User: A glutamate meets two arginines, a tyrosine and a leucine of my 70-residue minibinder. It belongs to the target, a DUF2202 domain-containing protein from Rhodobacterales.

Target: MKNGMFTGPGGNRGAGSGDGINNNNGGPDAYTDEDIANLLYMLEEEKLAGDIYEALYDQTGLQIFANIAESEDSHVAALLAQADVMDIDVSAILAEPAGSFVNPDLQALYDTLLAQGSESATAALEVGVLIEETDIVDLQEAASSVEGTALAAVYDNLLDGSANHLDAFEAWLGA

Starting binder: MTKAERRRARIERVVAELIALFREARRLREAGEGSGEVDDQISALMNMLLKYAVLTGDPGYQARVEEAVA

The two are predicted to dock like this:
Amino acid sequence: MKNGMFTGPGGNRGAGSGDGINNNNGGPDAYTDEDIANLLYMLEEEKLAGDIYEALYDQTGLQIFANIAESEDSHVAALLAQADVMDIDVSAILAEPAGSFVNPDLQALYDTLLAQGSESATAALEVGVLIEETDIVDLQEAASSVEGTALAAVYDNLLDGSANHLDAFEAWLGA
Amino acid sequence: MTKAERRRARIERVVAELIALFREARRLREAGEGSGEVDDQISALMNMLLKYAVLTGDPGYQARVEEAVA
């Protein structure tokens, strides 16, 4: 099951800095302010998914939510590790308890989707699909902005995970 | 139902919720009340529709909301 997902193209022995290829594996100088903002957004979006799935597990008892919430914890951990490599301060995000977010758009999304998913077990599963479908769009856009970097490889791994989560929720809805 | 049919039904529910939220925001403003929480919900769901436009290649859902509440 090991695959050769490596940091960006061209390795790390290039002649110099500044040619648009990632020569600083995760260092701040390799990424733009927009790339950093996107990482912080994706970090909280993965937390939002995990927090909603934990709440919906508590409400429904459906094991799919507990299982995917654990997967979202791994996604958050992967993004935290990348933020550390990039020397990004995530302390404000880490201070937020479950269900609370620094980004107000994500706070509103959490509140809205949790309310929707609390209506029934079917509604909970549909919220899972909503989260994964939109997470996939966001991950694809974030990855394309940093193509060829270690961060893009992390986003690609999370994309694979979200695709699996989506398939799982759809299978439960189709059963 | 196919996956595509389920997705369309989900998007239609988001559209319907948005229309209701826009009408509630209007009602609150006409009553002289704050609509900030409802406006935040609108923003969140509109952003979701934009992502669905990307995912499906169908940009018409946002316009339908805007037309319904014009």

Model: That is target E133, contacted by binder R7 and R10 on helix 1 and Y52 and L55 on helix 2. All structures and outcomes here are computed predictions, with no binding measurements behind them. Each mutant is compared with the parent sequence, the best design so far.

User: Does L55H reduce the binder's hold on the target?

Model: Yes, the predicted hold is greatly reduced. Binder L55 rests against target E133 and V137, while histidine keeps only V137, and neighbouring binder V54 loses that valine. A polar ring probably suits this greasy patch poorly.

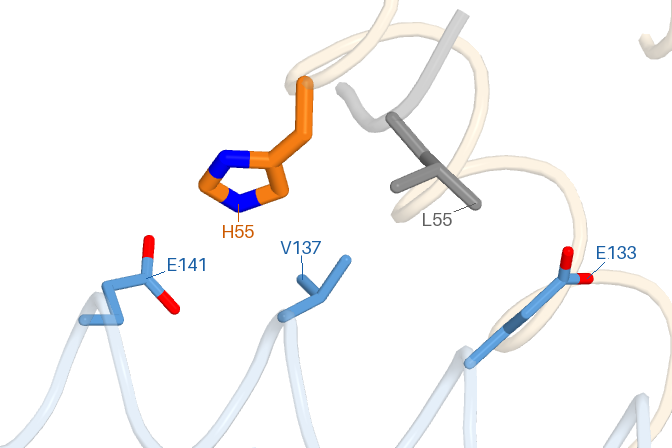
L55H, with the old side chain gray, the new one orange and target E133, V137 and E141 blue. Each close-up shows one of several predicted models, with close polar atoms joined by dashes; the text counts only contacts that most of the models share.

User: Characterise the effect of A44Q on binding.

Model: Very unfavourable: predicted binding suffers. On helix 2, binder A44 nestles against target A108 and L109. Glutamine hydrogen-bonds to target D105 but gives up L109, and binder K51 loses its hydrogen bond to target Y41. The longer side chain may unseat the helix.

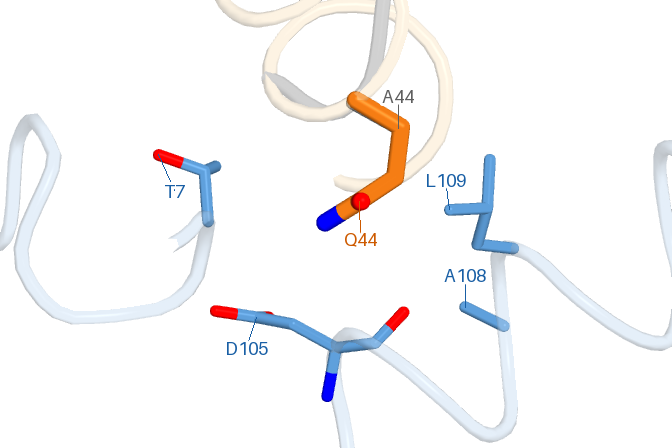
A44Q, with the old binder laid onto the new pose, beside target T7, D105, A108 and L109.

User: Suppose R10Y is present. Is this a poorer binder?

Model: Yes, a far poorer one, as modelled. Binder R10 lies across target V129 and L130 and forms salt bridges with E126, E133 and E170. Neutral tyrosine cannot replace those bridges, a likely cause, though its own placement is too uncertain to describe.

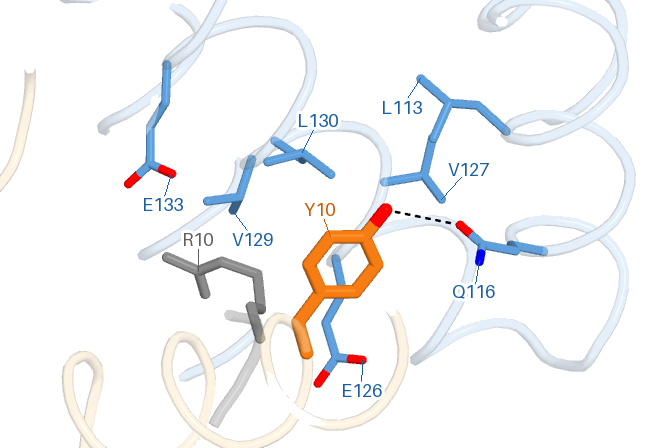
R10Y among target residues including E126, V129, L130 and E133.

User: What is the expected effect of L50R?

Model: It is expected to enhance binding. Binder L50, on helix 2, has no lasting target contact, whereas arginine is long and positive and forms a salt bridge with target E141. L50R joins the parent sequence.

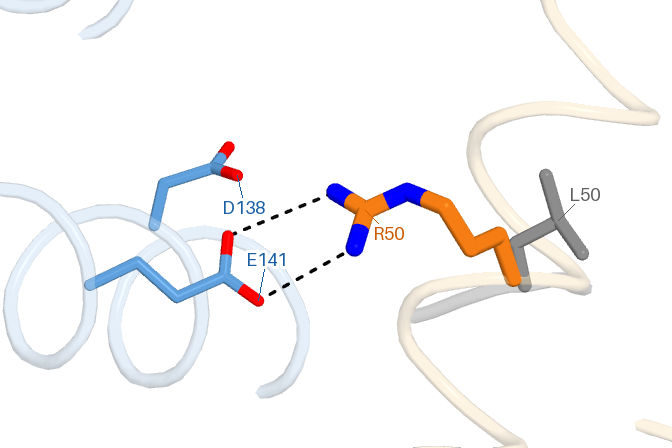
L50R beside target D138 and E141.

User: Tell me what E17L does to affinity.

Model: It raises predicted affinity. On helix 1, binder E17 has no steady partner, but leucine leans on target Q116. Binder Q41 also gains a hydrogen bond to target T112, and binder M48 and Y52 reach target T134. Shedding a negative charge near an acidic target may help too. E17L is carried forward.

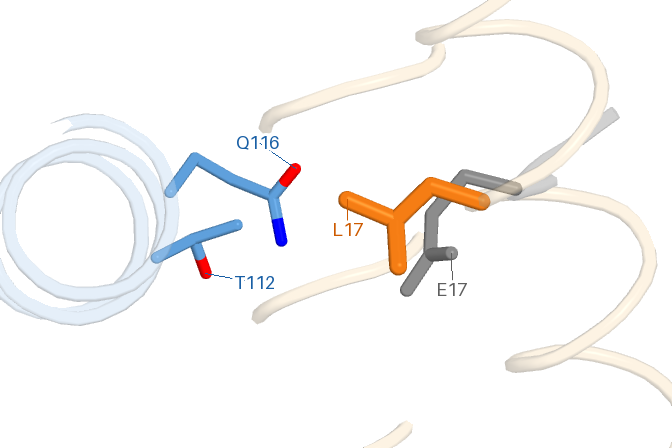
E17L beside target T112 and Q116.

User: With P59D, how does the binder fare against the parent sequence?

Model: Likely on par. Neither proline nor aspartate engages the target from this binder loop. Binder M48 picks up target L109 without evident benefit, and the mutation is not kept.

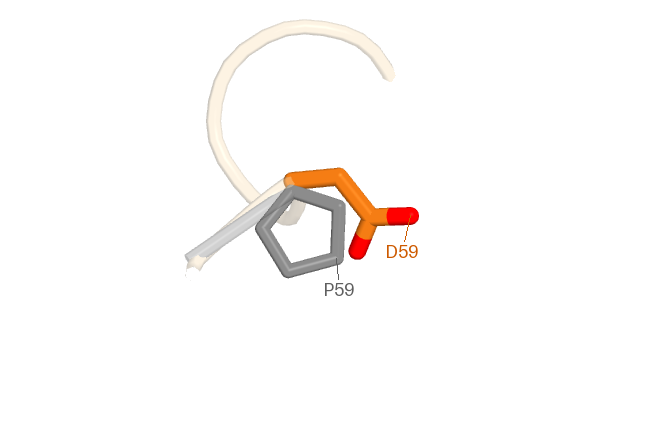
P59D, with no target residue close enough to draw.

User: Does R10K loosen the hold?

Model: Yes, the modelled hold is much weaker. Lysine preserves the packing but bridges only to target E133, dropping the bridges to E126 and E170. Binder R6 loses its E170 bridge as well, although binder K3 and R7 each gain one. Charge alone seems insufficient: arginine's broad tip can engage several carboxylates at once.

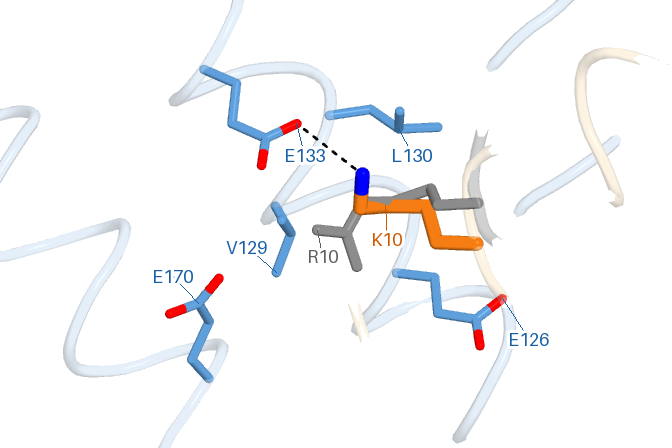
R10K beside target E126, V129, L130, E133 and E170.

User: Characterise the effect of R13L.

Model: Unfavourable: computed binding suffers. On helix 1, binder R13 pairs with target E126. Leucine instead settles against target Q116, which binder L17 then loses, so the two leucines may compete for one partner.

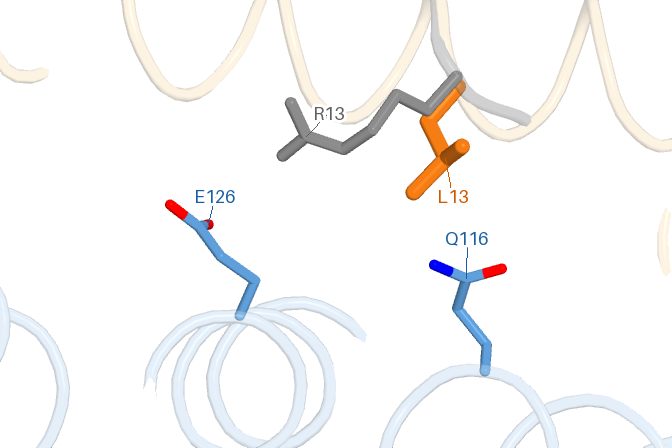
R13L beside target Q116 and E126.

User: Suppose the binder has R6Y. Is it poorer?

Model: Yes, it is predicted to be poorer. On helix 1, binder R6 bridges to target E170 and touches L173, while tyrosine contacts target A175 instead. Binder K3 gains a bridge to E170, but binder R10 loses its own, which may be the costlier change.

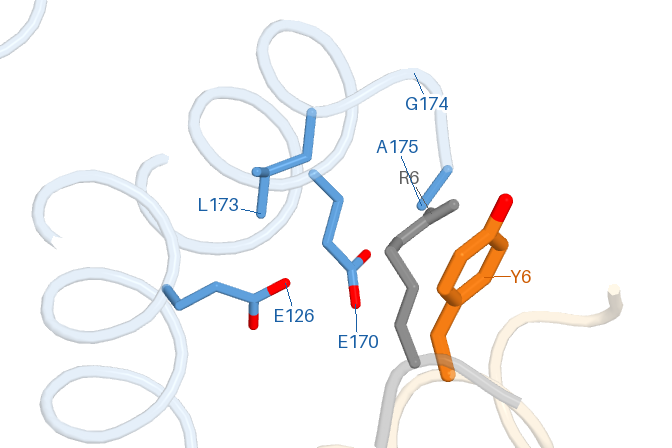
R6Y beside target E126, E170, L173, G174 and A175.

User: What is the expected effect of D40N?

Model: Essentially none is expected. Binder D40, on helix 2, only grazes target A108, and asparagine merely brushes target P104, D105 and A108. Elsewhere, binder M48 gains target L109, while binder E37 nears the like-charged target D111. The parent sequence stands.

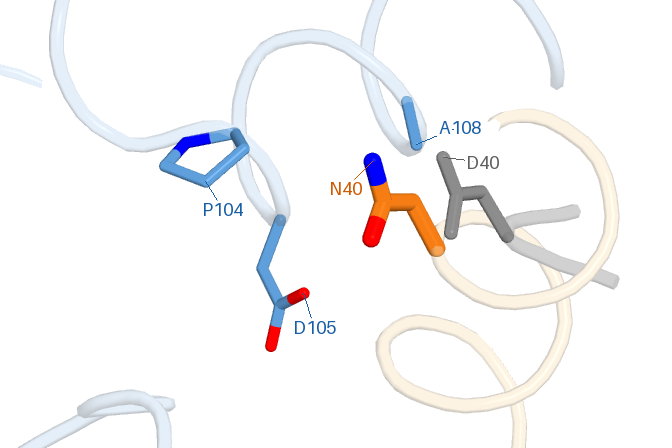
D40N beside target P104, D105 and A108.

User: Tell me what R50E does to affinity.

Model: It lowers predicted affinity. The salt bridge to target E141 disappears, and glutamate finds no replacement partner, as one might expect of an acid facing an acidic patch.

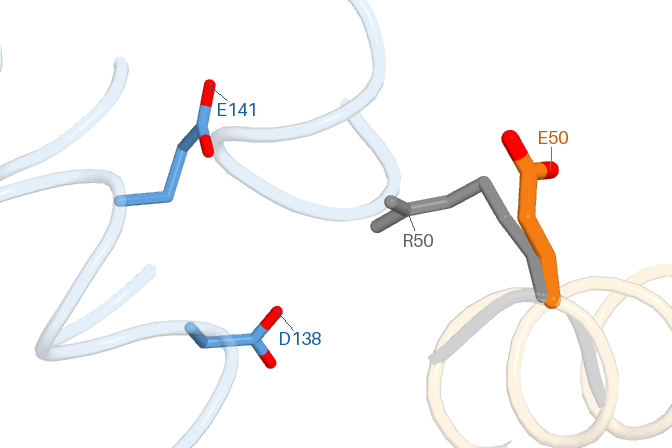
R50E beside target D138 and E141.

User: How does an R6K mutant fare relative to the parent sequence?

Model: Likely about level, so R6 stays. Lysine gives up target E170 and L173 and just skims G174, while binder K3 bridges to E170. Unlike tyrosine, it preserves the positive charge and all of binder R10's bridges, which may explain the tolerance.

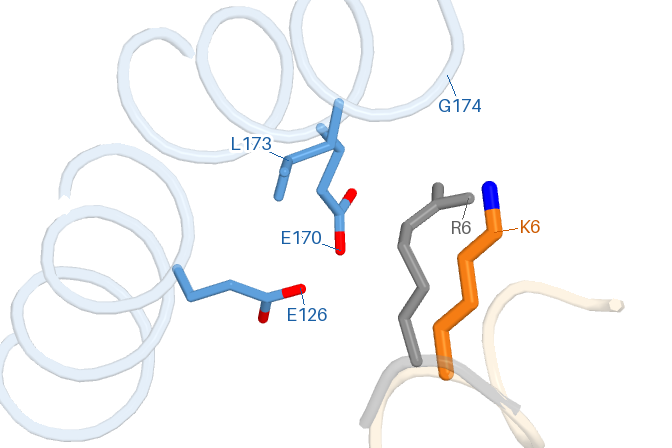
R6K beside target E126, E170, L173 and G174.

User: Does S43H reduce the hold?

Model: No, the predicted hold is about the same. On helix 2, binder S43 scarcely reaches target D105, whereas histidine lies against it and forms a hydrogen bond. That bond may only replace ones made with water. The mutation is not kept.

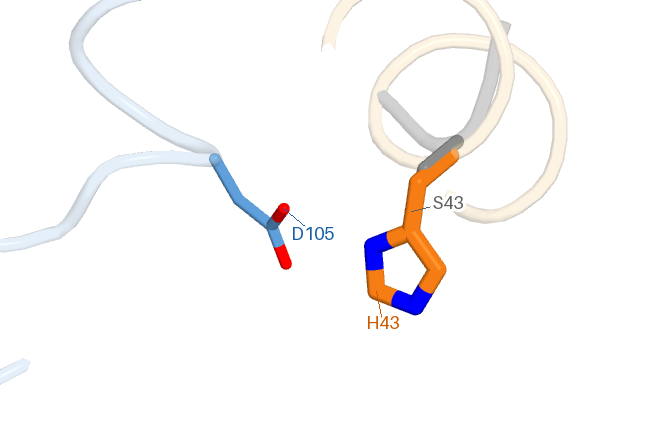
S43H beside target D105.

User: Characterise the effect of Y52W.

Model: Strongly unfavourable for modelled binding. Binder Y52 fits against target L130, E133 and T134 and hydrogen-bonds to E133. Tryptophan retains only a glancing contact with E133, and binder Q41 and M48 lose their links to target T112 and T134, respectively. The larger ring, lacking a hydroxyl, probably does not fit.

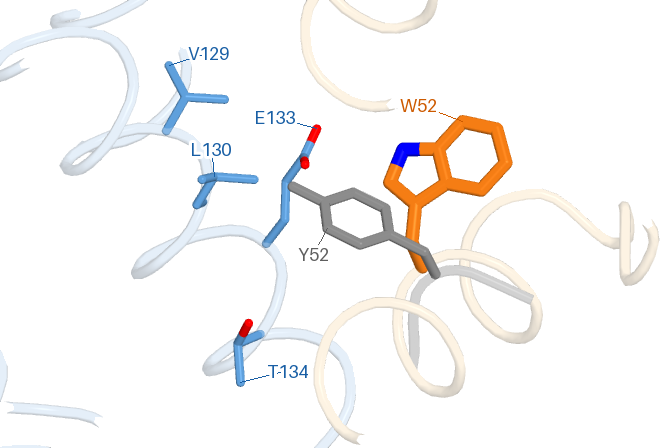
Y52W beside target V129, L130, E133 and T134.

User: Suppose R50L is present. Is the binder poorer?

Model: Yes, poorer by prediction. Restoring the original leucine removes the bridge to target E141 and adds no contact, supporting the inference that this charge pair gives arginine its advantage.

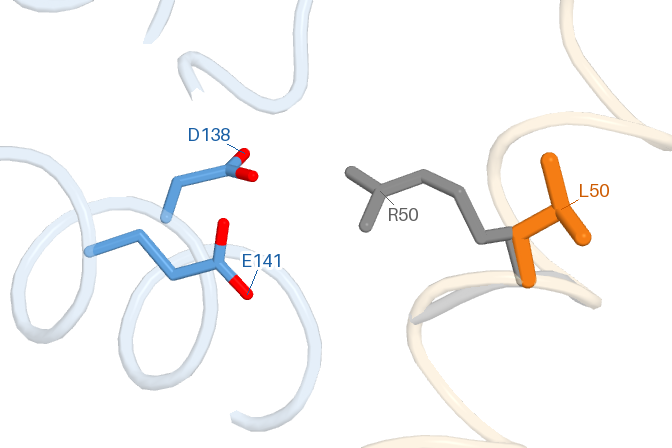
R50L beside target D138 and E141.

User: What is the expected effect of V15I?

Model: It is expected to improve binding. Neither side chain makes steady target contact from this helix 1 position. Binder M48 gains target L109, but that also happens in mutants with no benefit, so the contacts do not explain the result. V15I enters the parent sequence.

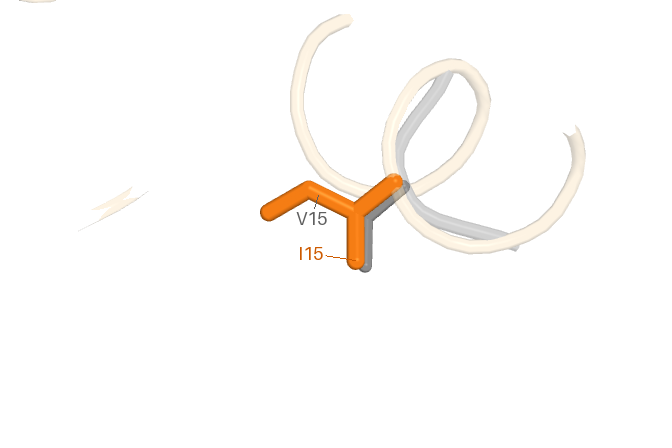
V15I, with no target residue near enough to draw.

User: Tell me what R13H does to affinity.

Model: It leaves predicted affinity roughly unchanged, so R13 stays. Histidine trades the bridge to target E126 for a hydrogen bond to target Q116. Unlike leucine, it spares binder L17's contact, suggesting that the bridge itself is replaceable.

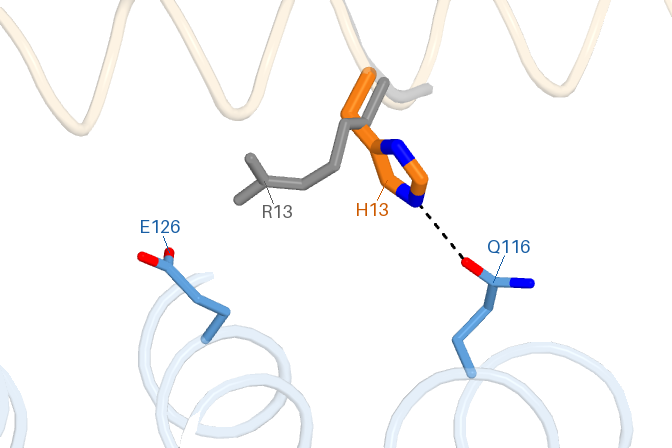
R13H beside target Q116 and E126.

User: Carrying R7N, how does the binder compare with the parent sequence?

Model: Likely far worse. Binder R7 bridges to target E133, while the short, neutral asparagine only brushes target E170. Binder R10 also loses its E133 bridge, and binder K51 its hydrogen bond to target Y41, so the disturbance appears to reach both helices.

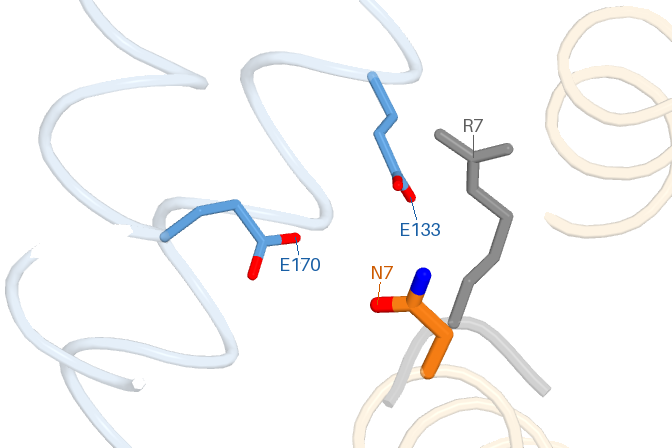
R7N beside target E133 and E170.

User: Which design is best overall?

Model: The one carrying V15I+E17L+L50R. It is predicted to bind far better than the start, with a confidently modelled interface.

Final binder: MTKAERRRARIERVIALLIALFREARRLREAGEGSGEVDDQISALMNMLRKYAVLTGDPGYQARVEEAVA

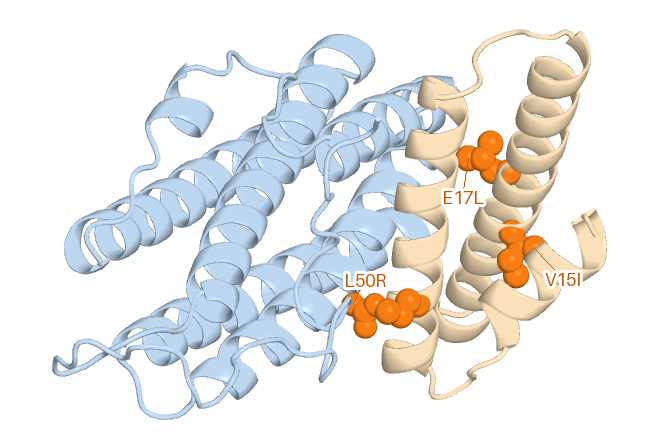
The whole final complex, with the target pale blue, the binder pale orange and side chains that differ from the start as orange spheres.

User: What does this target want from a binder?

Model: The predictions favour positive charges around a closely fitted hydrophobic centre. On binder helix 1, that means arginines at 7 and 10 for the target's E126, E133 and E170 cluster, leucine at 17 against target Q116, and isoleucine at 15 for unclear reasons.

On binder helix 2, they favour a small alanine at 44, arginine at 50 for target E141, tyrosine at 52 for target E133, and leucine at 55 against target V137. Binder M48 covers the target's L109, L113 and L130, and binder K51 bridges to target D138, though neither is varied here.

Binder positions 40, 43 and 59 tolerate the mutations tried, as do 6 with lysine and 13 with histidine. The predictions disfavour tyrosine at 6, leucine at 13, extra bulk at 44 or 52, histidine at 55 and loss of the positive charge at 7 or 50. At 10, even lysine is a poor substitute for arginine.